# Designing a nanobody against an XRE family regulator

The target is an XRE family transcriptional regulator from Comamonas terrigena, possibly just one domain of it. The site combines its N-terminal tail, the helix that follows, and a nearby helix end.

Target sequence: MAAVPKVKPNPEVVLSKATLNAAMQLGLNNAELAKVLGISEPSISRIASGSRHIDPHSREGQTALILVRIFRALDLLVGGDSSARNAWMTSHNKVIASVPKAAIQTVPGLVHTIDYLDGMKGAA

Starting nanobody: EVQLQASGGGLVQPGGSLRLSCAASGISVSRLIVSWYRQAPGKQREVVATIFSNGRTFYQDSVEGRFTISRDMAKNTVYLQMNSLKPEDTAVYFCNALIMSDDDVEYWGQGTQVTVSS

Here is the predicted structure of the unmutated complex.
């Protein structure tokens, strides 16, 4: 019999894990994720090992939240199909005017990508 | 409801091995990000190893090469194989899960004591 310890969620730890998960599911390597977040590759390695966490209130934390939203929106659209998700990320998208994987490595492209995906929920 | 049952701790001599188990119920481990944490007396809880839903693994530098995190889908269980144990590995070990699609919810198992005595 196990009891769950009464530990409040640490937002930095949760965001860090969610961001790494989103990056992996979207097919980003460490260099690409570093560009998305605007931090160094060594910083990505420290986040992955758990020796550093992403502060949700920081610039990189706000960008990370958008990345997580992109993953969730895309995953919903493709019904959890990892092959379809990867294809979408690597195929040229006329509305975004770019390959989404490359587009999200700039702030304007990141925002444009989440706006596009949010619009797809409306099916218009 | 997601529940985690951690077990497998014990007393071992330096250089010995232990395998910790974290049995999950209420959700498939394939949908979880599972981490092992440890907390030594008077120290902050620290992450030791993580396995992501796609099976990729990450380790704290001090345990890489000695510890292996893995999972068994049939038993819905995540393991931490700890080899070449050192006195510095003495701690209470906890398993932790984050549901892949729900980033605000964590689940923790009970601690299991690992003691490496010289």
């Amino acid at each position: 019999m196990a009891a769950v310890p009464k530990v409040k969620p640490n937002p930095e730890v949760v965001l860090s894990k969610a961001t790494l998960n989103a990056a992996m599911q979207l097919g980003l390597n460490n260099a690409e994720l570093a560009k998305v977040l605007g931090i160094s590759e060594p910083s990505i390695s420290r986040i992955a090992s758990g020796s550093r966490h992403i502060d949700p209130h920081s610039r990189e934390g706000q960008t990370a939240l958008i990345l997580v939203r992109i993953f969730r929106a895309l995953d919903l659209l493709v019904g959890g199909d990892s092959s379809a998700r990867n294809a979408w990320m690597t195929s040229h998208n006329k509305v975004i005017a770019s390959v989404p994987k490359a587009a999200i490595q700039t702030v304007p492209g990141l925002v444009h990508t989440i706006d596009y995906l949010d619009g797809m929920k409306g099916a218009a | 409801e997601v529940q985690l049952q951690a077990s497998g701790g014990g007393l071992v001599q330096p250089g010995g091995s232990l395998r910790l188990s974290c049995a999950a119920s209420g959700i498939s481990v394939s949908r979880l990000i599972v981490s092992w944490y440890r907390q030594a007396p008077g120290k902050q809880r620290e992450v030791v190893a993580t396995i992501f839903s796609n099976g990729r693994t990450f380790y704290q530098d001090s345990v890489e090469g000695r510890f292996t995190i893995s999972r068994d889908m049939a038993k819905n269980t995540v393991y931490l194989q700890m080899n070449s144990l050192k006195p510095e590995d003495t701690a209470v070990y906890f398993c932790n899960a984050l549901i892949m699609s729900d980033d605000d919810v964590e689940y923790w198992g009970q601690g299991t004591q690992v003691t490496v005595s010289s």

Residues are numbered sequentially along each chain, not by an antibody scheme. All structures and outcomes here are computed: plausible predictions that no experiment has checked. Every mutation is in the nanobody, and each step is made from and compared with the running best, initially the starting design.

## Step 1

Problem: What does F58L, in CDR2, do?

Solution: It comes out far behind in the prediction. F58 lies against target M24 and A48, and with leucine the model finds no reliable docking. Leucine is also hydrophobic, so the ring's broad face or reach probably matters. The starting design stays.

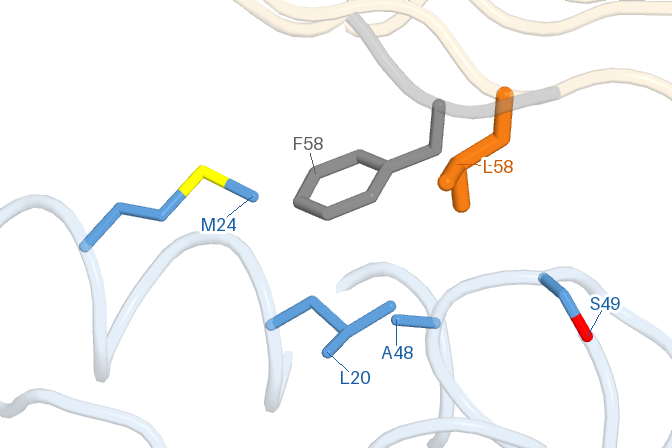
F58L near target L20, M24, A48 and S49, with the old side chain gray, the new one orange and target residues blue. Throughout, dashed lines are the polar contacts of just the one model drawn; the text follows the consensus of the predictions, so the two can differ.

## Step 2

Problem: How does F52L+F58Y fare in CDR2?

Solution: The pair is predicted to be very damaging and is dropped. F52 covers target L20, N21 and M24, while F58 meets M24 and A48. With one ring removed and a hydroxyl added to the other, the binding pose becomes uncertain. Either mutation could be responsible.

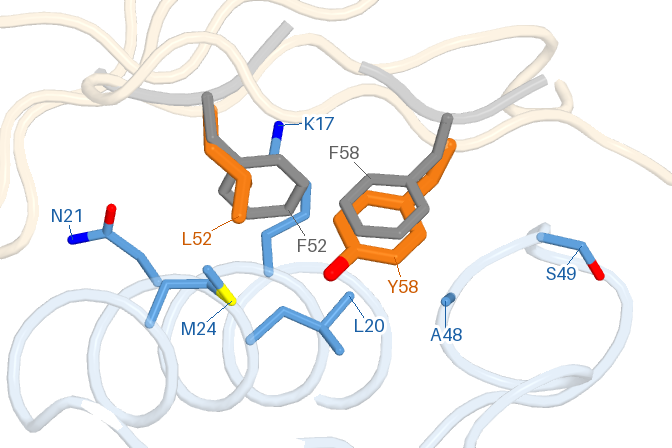
F52L+F58Y beside target K17, L20, N21, M24, A48 and S49.

## Step 3

Problem: What follows from T57A, also in CDR2?

Solution: It is predicted to be advantageous and joins the running best. Neither threonine nor alanine touches the target consistently, so contacts do not explain the gain. An indirect effect on neighboring F58 is possible.

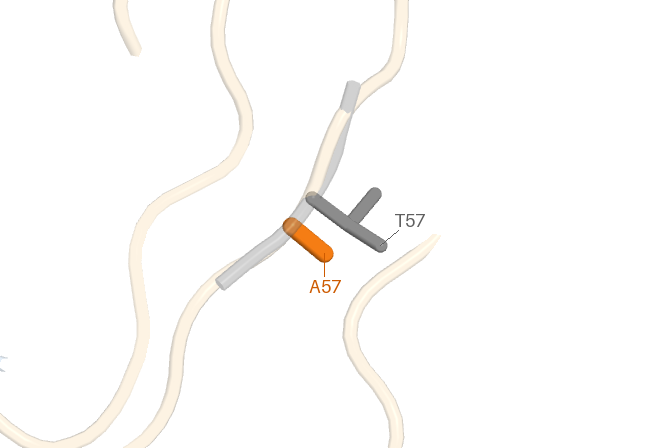
T57A, with no target residue close enough to draw.

## Step 4

Problem: How does L32Y, in CDR1, affect the design?

Solution: Predicted affinity is lower, so L32 stays. Neither side chain makes a lasting target contact. Elsewhere, nanobody Q3 now meets target A3 and nanobody V105 meets target K6, but these additions do not explain a decline.

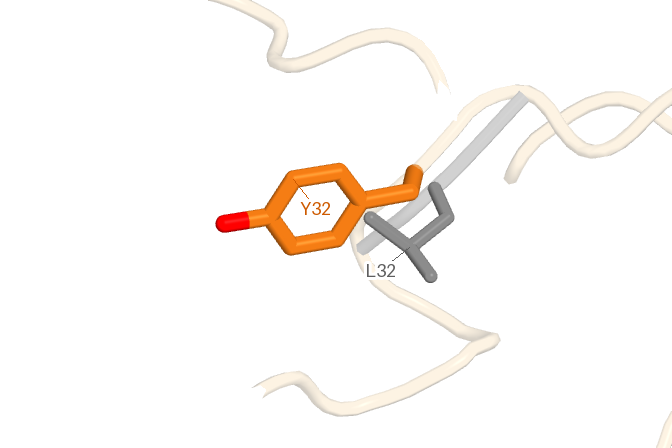
L32Y, with no target residue within drawing range.

## Step 5

Problem: What happens with F52D in CDR2?

Solution: The nanobody is much less likely to bind, by the model, and F52 is retained. In the running best its ring spans target K17, L20, N21 and M24; with aspartate, no convincing complex forms. A short, charged side chain probably covers this largely nonpolar surface poorly, even with a lysine nearby.

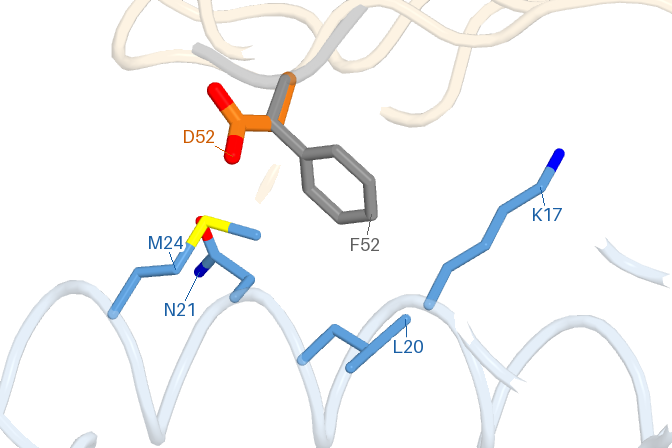
F52D laid onto the earlier design's pose, beside target K17, L20, N21 and M24.

## Step 6

Problem: What is the effect of F52H+E106I, in CDR2 and CDR3?

Solution: The combination falls far behind in the prediction and is discarded. F52 rests on target K17, L20, N21 and M24, whereas E106 only grazes target P9 and N10. The variant cannot be placed reliably. Histidine's smaller, more polar ring is a plausible cause, but E106I may contribute.

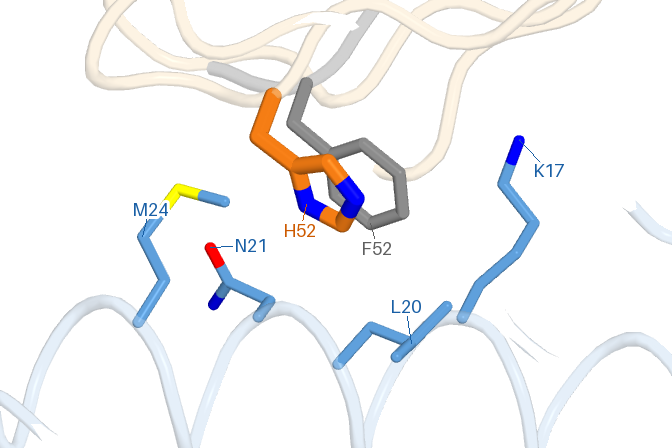
F52H beside target K17, L20, N21 and M24.

## Step 7

Problem: How does F58I perform in CDR2?

Solution: It is predicted to be very harmful, so F58 remains. As with leucine, replacing the ring over target M24 and A48 leaves no dependable pose. Both results suggest that a branched aliphatic side chain cannot stand in for a flat aromatic one here.

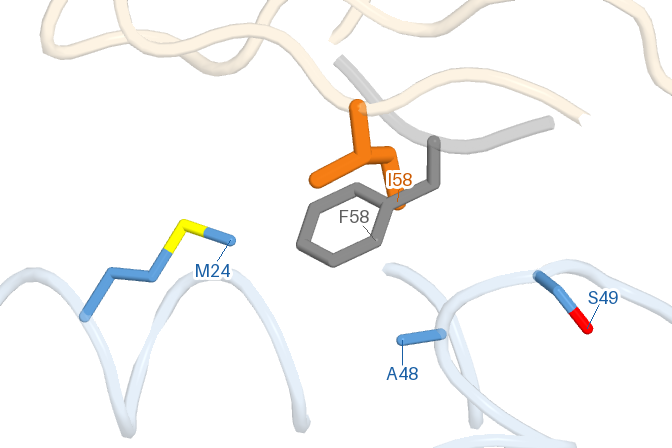
F58I near target M24, A48 and S49.

## Step 8

Problem: What does L98F do in CDR3?

Solution: Predicted affinity drops, and L98 is kept. Leucine and phenylalanine both sit against target V14 and K17, so the extra bulk reaches no new partner. A rigid ring may fit this spot less comfortably.

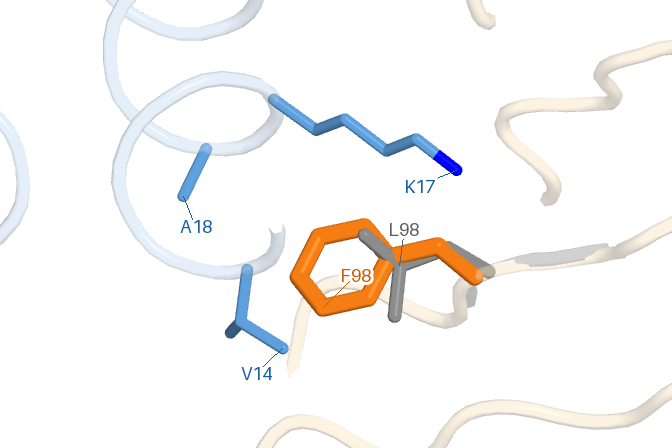
L98F beside target V14, K17 and A18.

## Step 9

Problem: How does the design respond to R56G in CDR2?

Solution: It comes out behind in the prediction, leaving the running best unchanged. R56 brushes target M24, while glycine makes no steady contact. Losing that touch, or loosening the loop, could account for the cost.

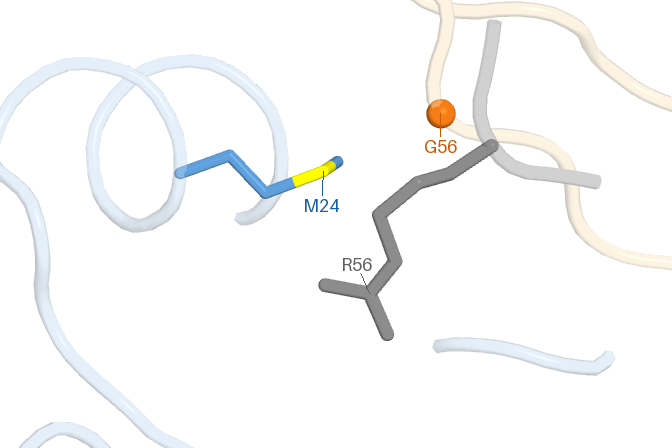
R56G near target M24.

## Step 10

Problem: What comes of S35M+D102R, in CDR1 and CDR3?

Solution: Binding is far less likely, by the model, and neither mutation is kept. S35 hydrogen-bonds to target K17, and D102 lightly touches target R72; the variant has no trustworthy pose. Methionine removes the hydroxyl and may crowd K17, while arginine may repel R72. Their effects cannot be separated.

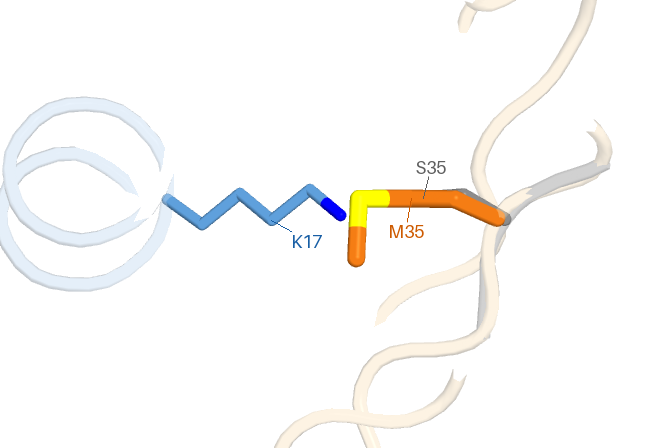
S35M laid onto the earlier design's pose, beside target K17.

## Step 11

Problem: What about S35D, in CDR1?

Solution: This is predicted to be very damaging, so S35 stays. Aspartate could in principle replace serine's hydrogen bond to target K17 with a salt bridge, yet the docking becomes uncertain. The position may have room only for a small side chain, or be too enclosed for a carboxylate.

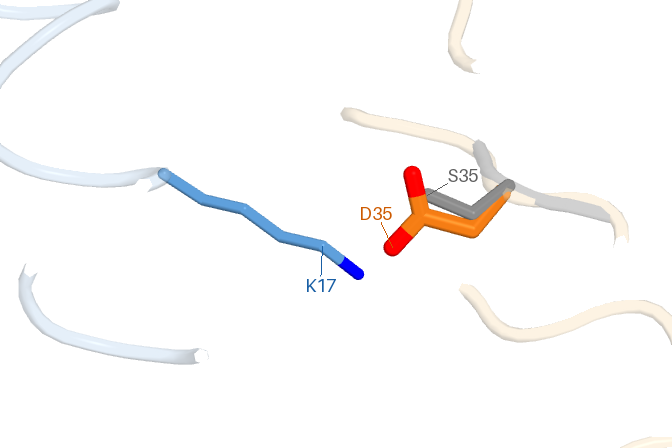
S35D laid onto the earlier design's pose, next to target K17.

## Step 12

Problem: How does M100L+D104P fare in CDR3?

Solution: The pair comes out ahead in the prediction and is carried forward with T57A. L100 keeps methionine's contacts with target A18 and N21. P104 still meets target V14 but gives up aspartate's salt bridge to R72.

The pose also shifts. Nanobody L98 reaches target P9, V105 reaches K6, and the E106 backbone hydrogen-bonds to that of V7. Meanwhile nanobody I33 leaves target N21, and N96 loses its hydrogen bond to K17. Proline may shape CDR3 to lie along the target's tail, though neither mutation can be credited alone.

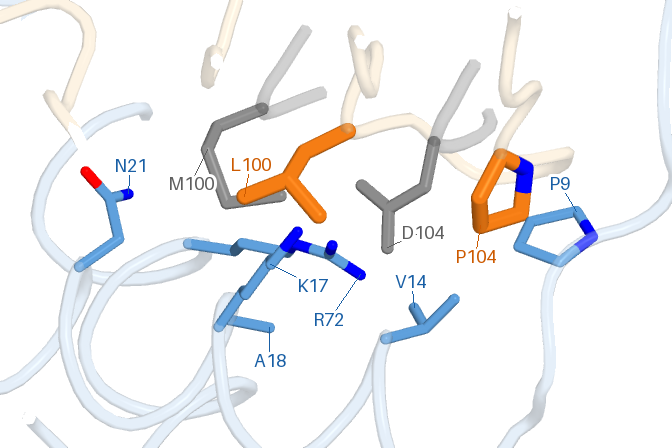
M100L+D104P among target P9, V14, K17, A18, N21 and R72.

## Step 13

Problem: What does F52L, in CDR2, do to the current running best?

Solution: Predicted affinity is lower, so F52 is kept. Leucine holds on to target L20 and M24 but misses K17 and N21. Nanobody I33 and S53 pick up target N21, and N96 regains K17; however, F58 loses target M24, L98 loses P9 and Y107 loses K6. Phenylalanine's wider coverage appears to help seat the whole interface.

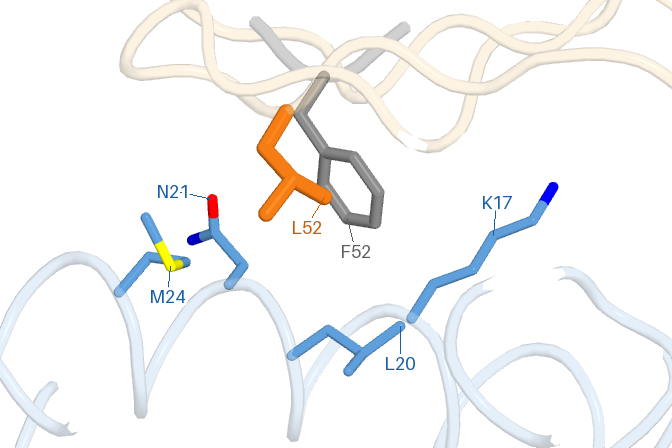
F52L beside target K17, L20, N21 and M24.

## Step 14

Problem: What does L32Y, in CDR1, do now that CDR3 has changed?

Solution: This time it is predicted to be helpful, and it enters the running best. Position 32 still has no steady target contact. However, nanobody V2 now lies against target V4, sharing a backbone hydrogen bond, and nanobody Q3 hydrogen-bonds to the backbone of target M1. The benefit seems indirect and, given step 4, dependent on the rest of the design.

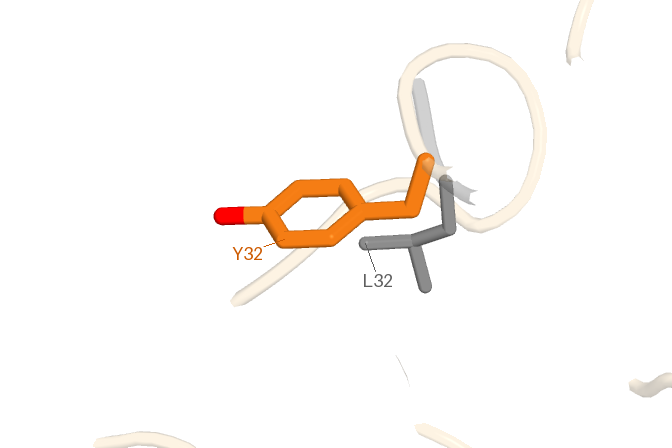
L32Y, with no target residue near enough to show.

## Step 15

Problem: What is the outcome of R56S in CDR2?

Solution: It is predicted to be harmless but no improvement, so R56 stays. Serine, like arginine, touches target M24, and the loss of a salt bridge between nanobody D103 and target K8 has no evident net cost. Arginine's charge seems dispensable, although the glycine result suggests that having a side chain helps.

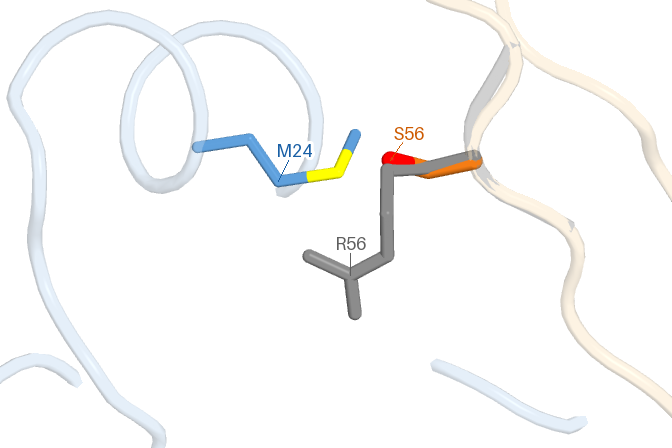
R56S near target M24.

## Step 16

Problem: How does R56Y+V105E, in CDR2 and CDR3, turn out?

Solution: The pair is less likely to bind, by the model, and is not adopted. Y56 keeps the contact with target M24. E105, like valine, rests against target K6, without forming a salt bridge. Nanobody Y37 loses its hydrogen bond to target K17, which may explain the decline, but the responsible mutation is unknown.

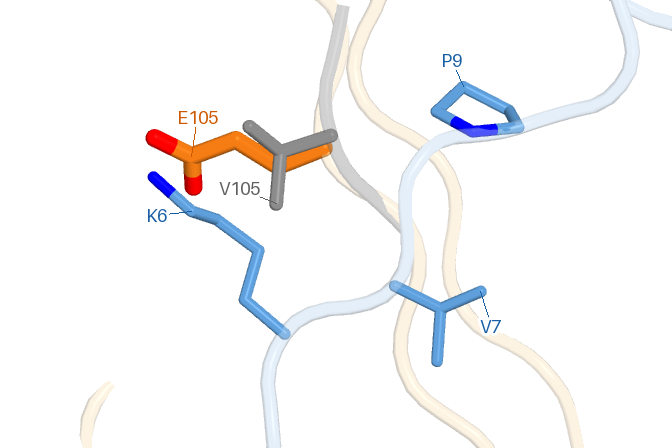
V105E beside target K6, V7 and P9.

## What this target wants

The best design overall is L32Y+T57A+M100L+D104P. It comes out far ahead of the start in the prediction, with a confidently modelled interface.

Final sequence: EVQLQASGGGLVQPGGSLRLSCAASGISVSRYIVSWYRQAPGKQREVVATIFSNGRAFYQDSVEGRFTISRDMAKNTVYLQMNSLKPEDTAVYFCNALILSDDPVEYWGQGTQVTVSS

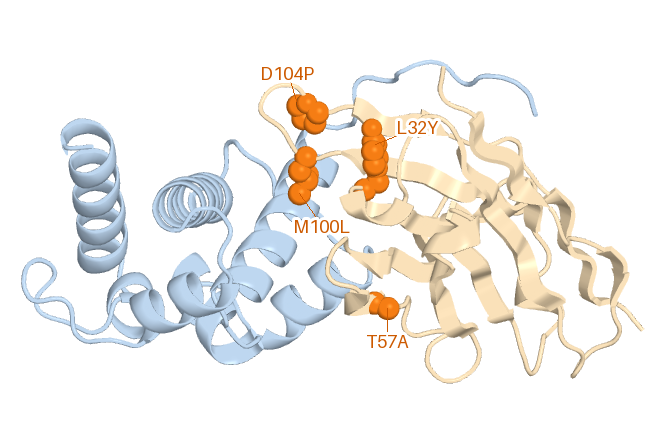
The whole final complex, with the target pale blue, the nanobody pale orange and side chains that differ from the start as orange spheres.

On the helical surface, the predictions favor phenylalanine at nanobody positions 52 and 58, covering the patch around target L20, M24 and A48. They favor small, neutral S35, which joins Y37 in hydrogen-bonding to target K17, and leucine at 98 beside that lysine. Position 56 accepts arginine or serine.

Along the tail, they favor an extended embrace, with backbone hydrogen bonds from nanobody V2 to target V4 and from E106 to V7, and with V105 and Y107 against target K6. L100 and P104 are favored as a pair. Acidic D102 and D103 form modelled salt bridges to target R72 and K8, though the latter seems expendable. A57 and Y32 appear to help indirectly, Y32 only in the design with the altered CDR3.

The predictions argue against aliphatic replacements for either phenylalanine, aspartate at 35 or 52, a ring at 98 and glycine at 56. A nearby target lysine is not reason enough to add an acid: fit seems to matter more here than matching charges.